Shaping a nanobody against a RelE/ParE family toxin

The starting design is a 118-residue nanobody that lies across a helix and the C-terminal stretch of its target, a type II toxin-antitoxin system RelE/ParE family toxin from the Bacteroidota/Chlorobiota group. All structures and effects described here are predictions from a structural model, plausible but never measured.

Target sequence: MGMRIYWTQTALTNLEDIFEYYKLNTTLKVARKLVKEIVATTLLLQNRPKIGRKEELLHDRKLEYRFLVVRNYKIIYWTEDNYIKIATVFDTRQDPGEIEKTL

Starting nanobody: QVKLEESGGGLVQAGGSLRLSCAASGRTEMIKTMGWFRQTPGKERELVAAIRMKNGSTHYADSVKGRFTISRDNAKSTVYLQMNSLKPEDTAVYYCAAKNYGQSSLYWGPGTQVTVSS

Here is the predicted structure of the unmutated complex.
């Protein structure tokens, strides 16, 4: 029917991080609702894989990355074979340096 | 907000051992990962060891594997770095760092000097 969605380990870790952040700063109910909203938004890609905008900062990579936005979160994905692969989910308000990424 | 305080640095002869401690205070429940970085003059800080506070999984730089051990005590919100078989090249300022859930920036301690004499 539609393409399959594959969540990379990085993207799954990003979702866990978002969930824990909101659980600790708001409520479990809010955290669950946000994660469900992010996941539900990716389901739109199964029949419409090109609805995300092209990610221009990754243009010269060997893969064509696209993104969707949910609230302040950017969901970066690409298509490969019959898969939509979710690469990352990150907070657009943050800009980590190289050393911060190592931890 | 999280605040970090290192202790245990000092002068030691090559082949010796030191144990560093880093106590976290503040909203320590927010901490996902803690670790140790080190820096020598003129170089960037480099990761030495890291530990996930929830499950205890660890990561080490290749240069310290087998000699250094990171551990945690969640009840005290403290991590330790046991440094064995120390070499002169381990001489550096050692910084404790913490990364919170949902945040990309790090909290840093003030650093502690480790000097390994030949």
């Amino acid at each position: 029917m539609g393409m399959r969605i594959y969540w990379t380990q990085t993207a799954l870790t990003n979702l866990e991080d978002i969930f824990e952040y909101y659980k600790l700063n708001t409520t479990l109910k809010v955290a669950r609702k946000l994660v469900k909203e992010i996941v539900a938004t990716t389901l739109l890609l199964q029949n419409r894989p090109k609805i995300g905008r092209k990610e221009e900062l990754l243009h010269d990579r060997k893969l064509e990355y696209r993104f969707l936005v949910v609230r302040n979160y950017k969901i970066i994905y690409w298509t490969e074979d019959n898969y939509i692969k979710i690469a990352t989910v990150f907070d657009t308000r943050q800009d980590p340096g190289e050393i911060e990424k190592t931890l | 907000q999280v605040k970090l305080e290192e202790s245990g640095g000092g002068l030691v002869q090559a082949g010796g051992s030191l144990r560093l401690s880093c106590a976290a205070s503040g909203r320590t429940e927010m901490i996902k990962t803690m670790g140790w970085f080190r820096q020598t003059p003129g170089k960037e800080r480099e990761l030495v060891a890291a530990i996930r506070m929830k499950n205890g999984s660890t990561h080490y730089a290749d240069s310290v594997k087998g000699r250094f051990t990171i551990s945690r005590d969640n009840a005290k919100s403290t991590v330790y770095l046991q440094m064995n078989s120390l070499k002169p090249e381990d001489t550096a300022v050692y910084y404790c760092a913490a990364k919170n859930y949902g945040q990309s920036s790090l909290y840093w301690g003030p650093g502690t000097q480790v000097t390994v004499s030949s």

Residues are numbered sequentially along each chain, without an antibody numbering scheme. Along the target's helix, the nanobody's Lys32 and Lys54 form salt bridges with Asp17 and Glu20 respectively, its Arg27 hydrogen-bonds to Leu24 and Asn25, and its Met30 and Tyr101 rest against Tyr21 and Leu24. In CDR3, the nanobody's Gly102 and Ser104 hydrogen-bond to target Gln94. Its Lys99, Leu106, Thr33 and several framework residues meet the target's tail, from Ile99 to Leu103. Each candidate mutates the best design so far and is compared with it.

Does mutating serine 57 to arginine and glutamine 103 to glutamate cost any binding? Yes, binding is predicted to fall. Position 57, in CDR2, has no lasting contact with either side chain, and position 103, in CDR3, only grazes target Gln94 before and after. The contacts do not explain the loss, though an added negative charge may be unwelcome on this acidic surface.

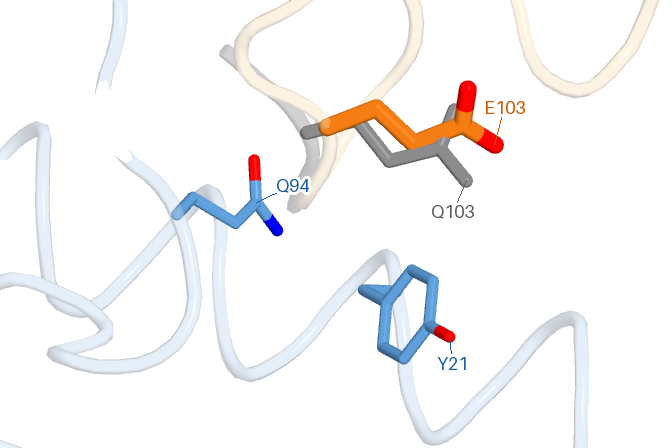
Glutamine 103 to glutamate near target Tyr21 and Gln94, with the old side chain gray, the new one orange and target residues blue. In every panel, a dashed line is a polar contact in that particular model; the description keeps to bonds found in a majority of the models.

Are serine 105 to glycine and leucine 106 to glycine, both in CDR3, an upgrade? No, the model makes them a downgrade. Position 105 still brushes target Glu100, but where Leu106 lay against the target's Glu100 and Leu103, glycine only skims its Ile99. Framework contacts rearrange too. Lost hydrophobic bulk and a floppier loop could both contribute.

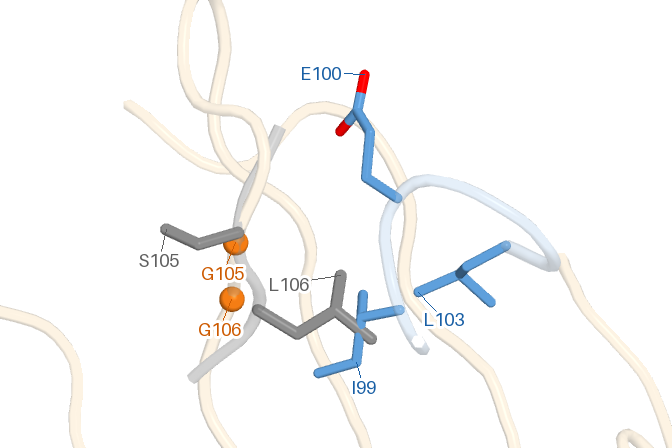
Leucine 106 to glycine and serine 105 to glycine, with target Ile99, Glu100 and Leu103.

How do arginine 27 to phenylalanine and tyrosine 101 to tryptophan rate as modifications? Very harmful to predicted binding, most likely. The model no longer places the nanobody reliably. Phenylalanine lacks the donors that CDR1's Arg27 offered target Asn25 and the Leu24 backbone, and tryptophan may not fit Tyr101's seat on the helix. Either could be responsible.

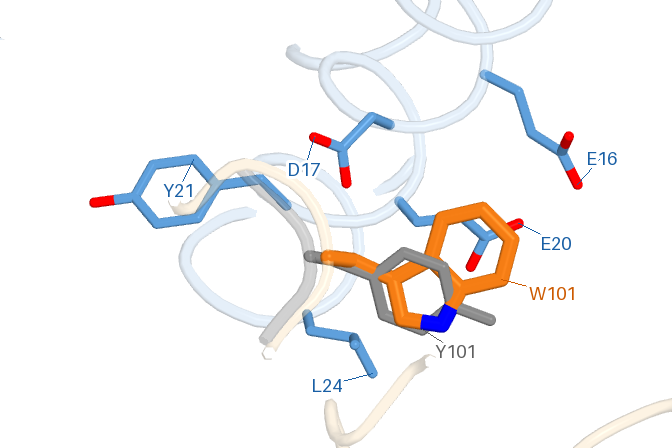
Tyrosine 101 to tryptophan, overlaid on the earlier design's pose beside target Asp17, Glu20, Tyr21 and Leu24.

Do lysine 99 to arginine and glycine 102 to leucine affect how the nanobody binds? They seem to: predicted binding weakens sharply, and no dependable pose emerges. In CDR3, Lys99 hydrogen-bonded to the backbone of target Glu100, while Gly102 used its own backbone to reach target Asp17 and Gln94. So close an approach may leave no room for leucine, although the arginine could share the blame.

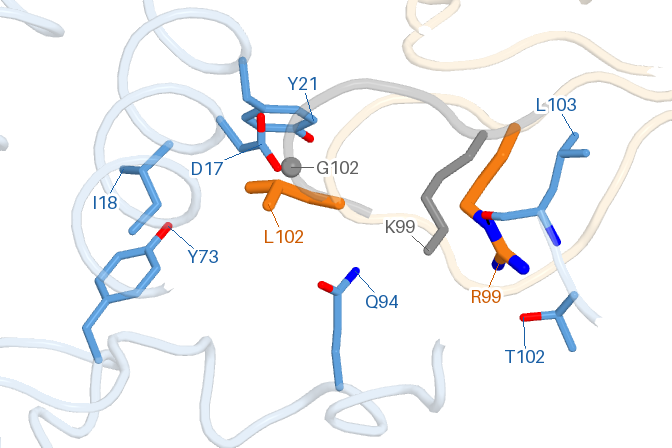
Glycine 102 to leucine and lysine 99 to arginine, among target Asp17, Tyr21, Gln94 and Leu103.

How does threonine 33 to tryptophan look for binding? Very poor; it is expected to deteriorate greatly, and the model cannot settle on a complex. This CDR1 threonine nestled against target Leu103, where a large double ring probably does not fit.

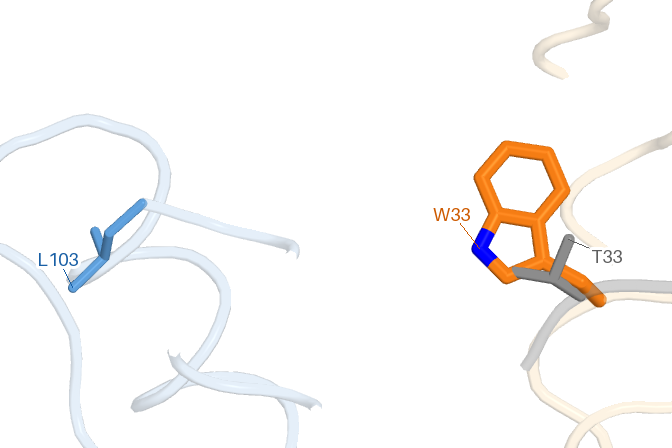
Threonine 33 to tryptophan beside target Leu103.

Is there a binding cost to threonine 33 to asparagine together with serine 105 to aspartate? Yes, some computed binding is lost. Asn33 keeps touching target Leu103 and adds a hydrogen bond to its backbone, but Asp105 gives up serine's light contact with target Glu100, perhaps through charge repulsion. Elsewhere, the nanobody's Arg27 loses its bond to the target's Leu24 backbone, and Ser104 loses its backbone bond to target Gln94. One new hydrogen bond need not improve the whole interface.

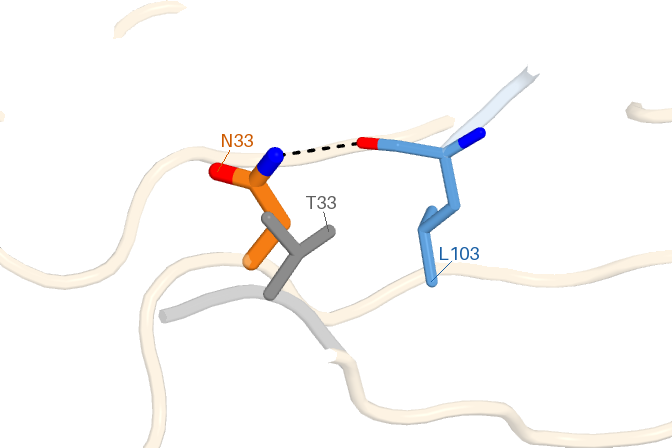
Threonine 33 to asparagine beside target Leu103.

Do arginine 27 to isoleucine and glycine 102 to arginine improve on the best design so far? No, they are a steep predicted downgrade, leaving the pose uncertain. Isoleucine cannot reproduce Arg27's hydrogen bonds. Arginine might seem a good partner for target Asp17, but it must fit where glycine's bare backbone met the target. The two effects cannot be separated.

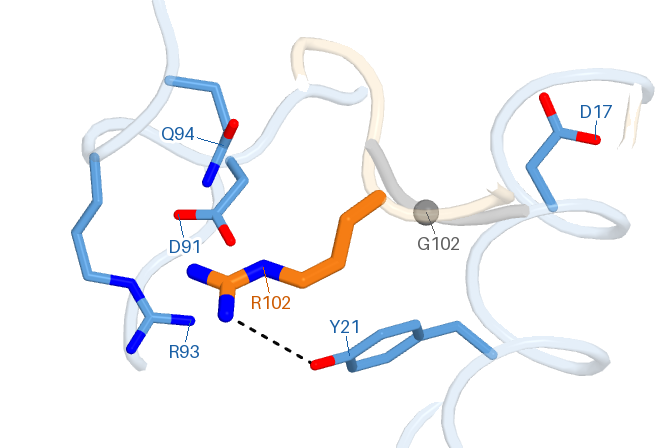
Glycine 102 to arginine, with target Asp17, Tyr21, Asp91 and Gln94.

What rating does leucine 106 to tyrosine earn? Harmful, most likely, according to the model. Leucine sat against target Glu100 and Leu103, whereas tyrosine finds no stable contact. The nanobody shifts, and its Thr33 and Phe37 lose their hold on the target's tail. The site appears to suit a compact aliphatic side chain better than a long ring with a polar tip.

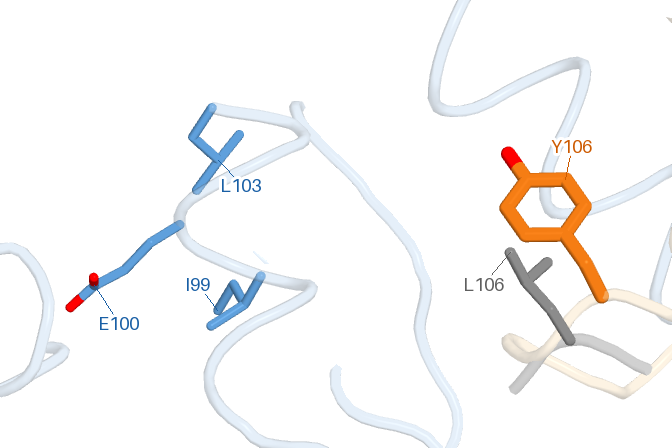
Leucine 106 to tyrosine near target Ile99, Glu100 and Leu103.

Can you tell whether glycine 102 to leucine with leucine 106 to phenylalanine changes binding? It seems to: modelled binding drops steeply, with no trustworthy pose. The pair adds bulk where Gly102 bonded to target Asp17 and Gln94, and puts a ring where Leu106 met the tail. Crowding at either site is plausible.

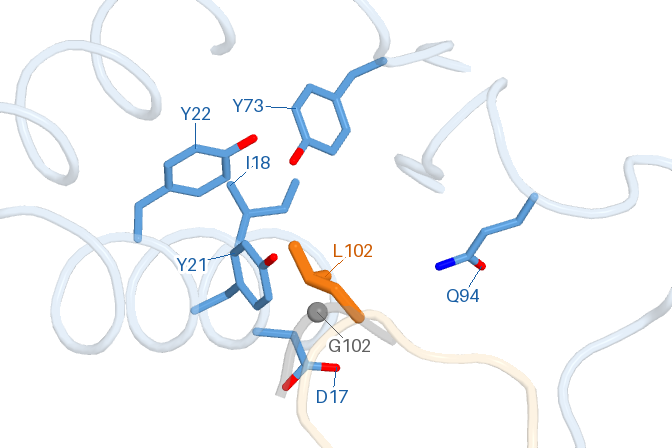
Glycine 102 to leucine among target Asp17, Tyr21, Tyr73 and Gln94.

What is the outlook for serine 104 to tyrosine? Promising: predicted binding improves. Serine hydrogen-bonded to target Gln94 and touched Pro96. Tyrosine keeps the backbone bond to Gln94, spreads against the target's Phe90, Asp91, Gln94, Glu98 and Ile99, and hydrogen-bonds to the Asp91 backbone. Its ring apparently fills a partly hydrophobic hollow between strand and tail, outweighing the loss of framework Phe37's contact with target Ile99. This candidate becomes the best design so far.

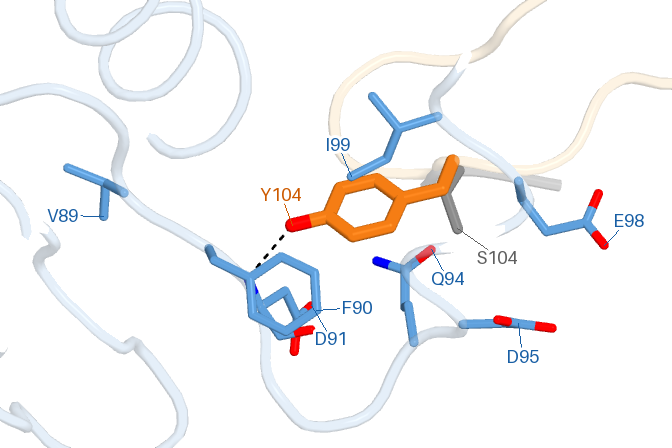
Serine 104 to tyrosine, with target Phe90, Asp91, Gln94, Glu98 and Ile99.

Do tyrosine 104 to serine and serine 105 to alanine cost us anything? Yes, a great deal of predicted binding. Ser104 trades all of tyrosine's contacts for a hydrogen bond to the backbone of target Asp95, and Ala105 loses a faint touch on target Glu98. The missing ring is the likelier cause, though alanine may contribute.

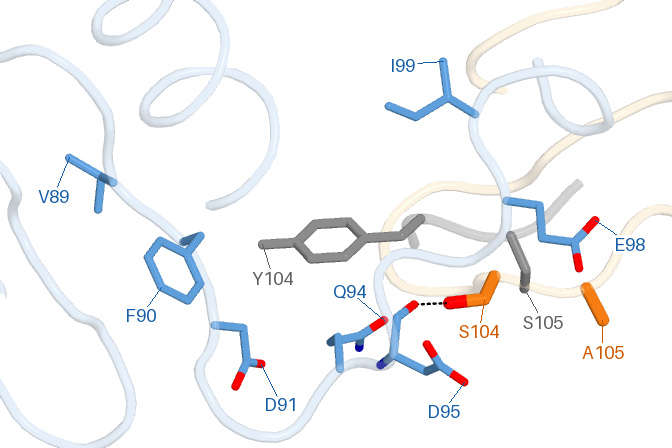
Tyrosine 104 to serine and serine 105 to alanine, near target Phe90, Asp91, Asp95 and Glu98.

Is arginine 52 to asparagine with tyrosine 104 to lysine an upgrade? No, it is a large computed downgrade. Position 52, in CDR2, holds no regular contact before or after. Lys104 merely brushes the target's Gln94, Glu98 and Glu100, leaving Phe90 and Ile99 behind. Positive charge seems a poor substitute for the ring, though the loss of Arg52 may matter too.

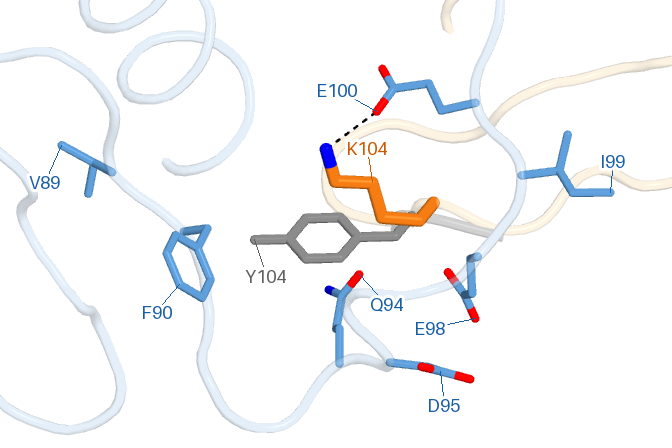
Tyrosine 104 to lysine, with target Phe90, Gln94, Glu98 and Glu100.

How would you rate tyrosine 104 to asparagine? Most likely harmful to predicted binding. Asparagine preserves the backbone hydrogen bond to target Gln94 but loses tyrosine's packing and its bond to target Asp91. Since this mutation comes alone, it points to the tyrosine side chain itself as valuable.

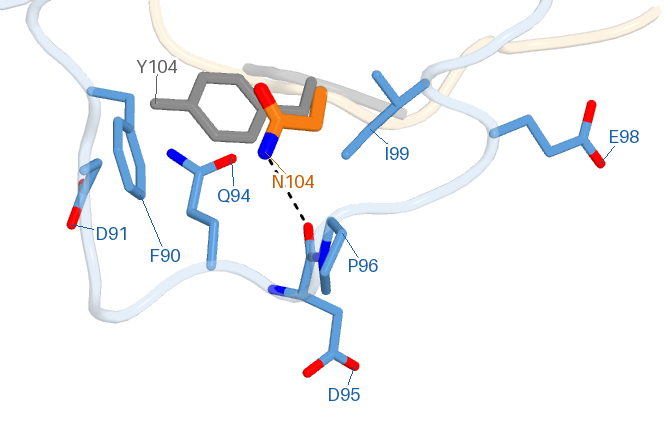
Tyrosine 104 to asparagine near target Phe90, Asp91, Gln94 and Ile99.

Do glycine 35 to proline and serine 105 to arginine influence binding? They seem to: binding improves in the model. Pro35, in CDR1, presses against target Leu103, which glycine hardly reached. Arg105 likewise makes firmer contact with target Glu98, whose charge should suit it, although no salt bridge appears. The nanobody's Phe37 moves from target Leu103 to Glu100 and its Gln103 meets target Tyr21, while its Thr33 leaves target Leu103 and its Tyr101 leaves target Leu24. Neither mutation can claim the gain alone, and both join Tyr104 in the best design so far.

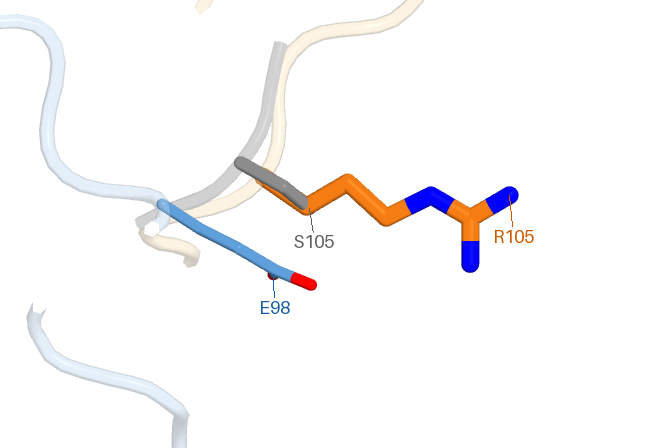
Serine 105 to arginine beside target Glu98.

How do tyrosine 104 to serine and arginine 105 to alanine look? Very poor; expected binding deteriorates badly, and the model finds no convincing placement. The pair removes both the ring against target Phe90 and Ile99 and the long side chain against target Glu98, probably leaving CDR3 too little grip.

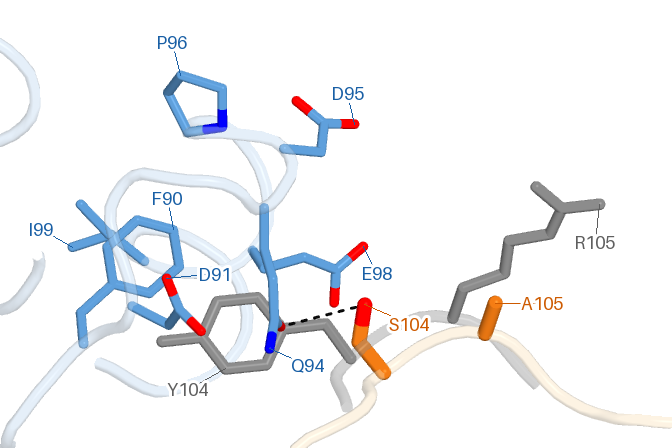
Tyrosine 104 to serine and arginine 105 to alanine, with target Phe90, Gln94, Glu98 and Ile99.

Is any binding sacrificed by tyrosine 104 to serine with arginine 105 to serine? Yes, much is predicted to be lost, and the pose is again unresolved. The same side chains are stripped away, and serine at 105 rescues nothing. This candidate is the starting design plus Pro35, so the proline's apparent fit may depend on the larger CDR3 residues.

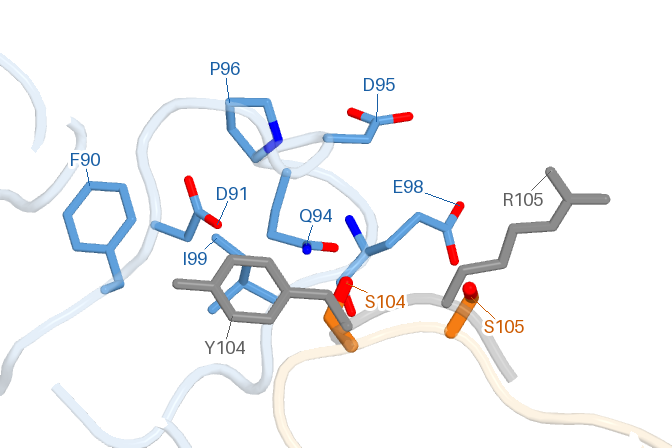
Tyrosine 104 to serine and arginine 105 to serine, with target Phe90, Gln94, Glu98 and Ile99.

Are glycine 102 to aspartate and arginine 105 to histidine a step up? No, the prediction is a long step down, without a reliable complex. Aspartate brings bulk and negative charge near target Asp17, where glycine's backbone bonded to target Gln94. Histidine is shorter than arginine and mostly uncharged, so it may serve target Glu98 less well.

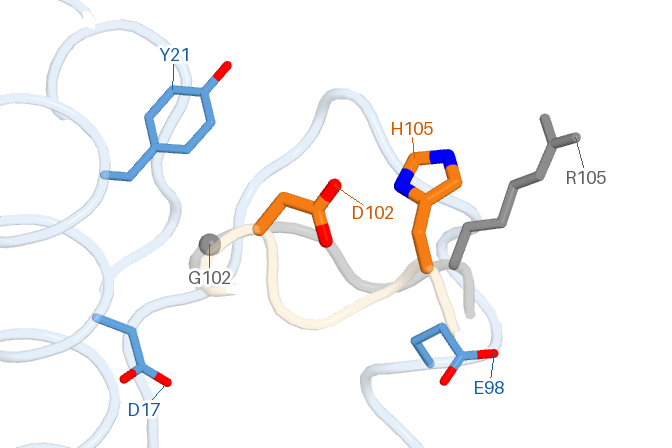
Glycine 102 to aspartate and arginine 105 to histidine, with target Asp17, Tyr21 and Glu98.

How should lysine 32 to serine and proline 35 to phenylalanine be rated? Most likely very harmful to computed binding. Ser32 scarcely reaches target Asp17, lysine's salt-bridge partner, and Phe35 fails to keep proline's contact with target Leu103. The nanobody's Lys99 takes over the bridge, but its Phe37 and Leu47 lose contacts with the tail. Either CDR1 mutation could drive the decline.

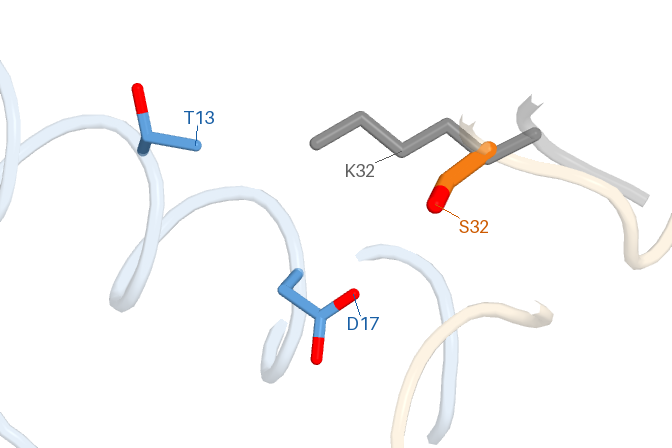
Lysine 32 to serine near target Thr13 and Asp17.

Do alanine 50 to leucine and glycine 102 to aspartate make a difference to binding? They seem to: predicted binding weakens greatly. Leu50, in CDR2, loses alanine's slight contact with target Leu103, and Asp102 leans on target Tyr21 instead of bonding to Gln94. The nanobody shifts, its Tyr101 gaining helix contacts while Pro35 slips off the tail. This again suggests that position 102 has little spare room, though Leu50 may also disturb the fit.

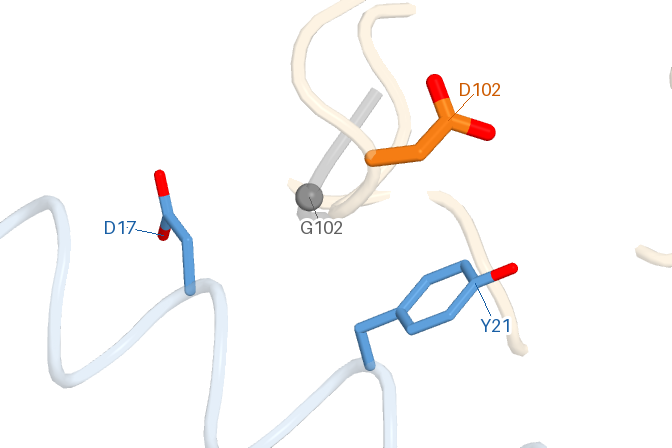
Glycine 102 to aspartate beside target Asp17 and Tyr21.

The best design overall carries glycine 35 to proline, serine 104 to tyrosine and serine 105 to arginine. It is predicted to bind far better than the starting design, and the model is confident of its interface.

Final nanobody: QVKLEESGGGLVQAGGSLRLSCAASGRTEMIKTMPWFRQTPGKERELVAAIRMKNGSTHYADSVKGRFTISRDNAKSTVYLQMNSLKPEDTAVYYCAAKNYGQYRLYWGPGTQVTVSS

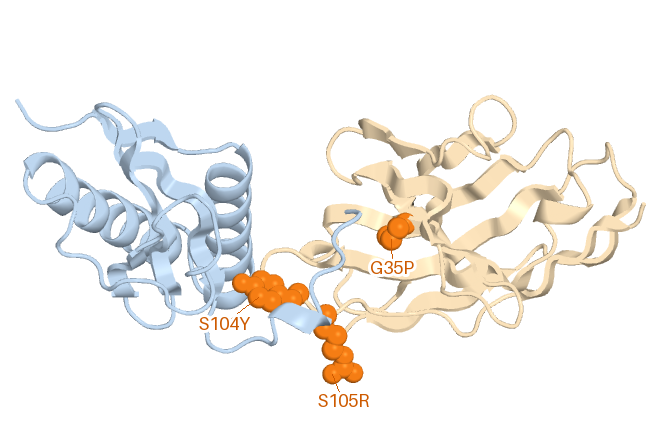
The whole final complex, with the target pale blue, the nanobody pale orange and the side chains that differ from the start as orange spheres.

The predictions favor a binder that holds both the target's helix and its tail. The clearest preference is tyrosine at nanobody position 104, whose ring meets target Phe90 and Ile99 and whose hydroxyl can reach the Asp91 backbone. Serine, asparagine and lysine all fare worse there. Arg105 against target Glu98 and Pro35 against target Leu103 are favored as a pair. A medium-sized aliphatic residue, Leu106, suits the tail, supported by framework Phe37 and Leu47.

Along the helix, the final model pairs the nanobody's Lys32, Arg52 and Lys54 with target Asp17, Glu16 and Glu20 respectively. Nanobody Arg27 supplies hydrogen bonds at the helix's end, while Met30, Tyr101 and Gln103 cover its face. These roles rest mainly on modelled contacts, since none of these residues is mutated alone.

The predictions also favor keeping glycine at nanobody position 102: every replacement accompanies a large loss, though always alongside another mutation. They argue against large aromatic rings at nanobody positions 33 and 106, and more tentatively at 35, and against adding acidic side chains to CDR3, which faces an already acidic surface.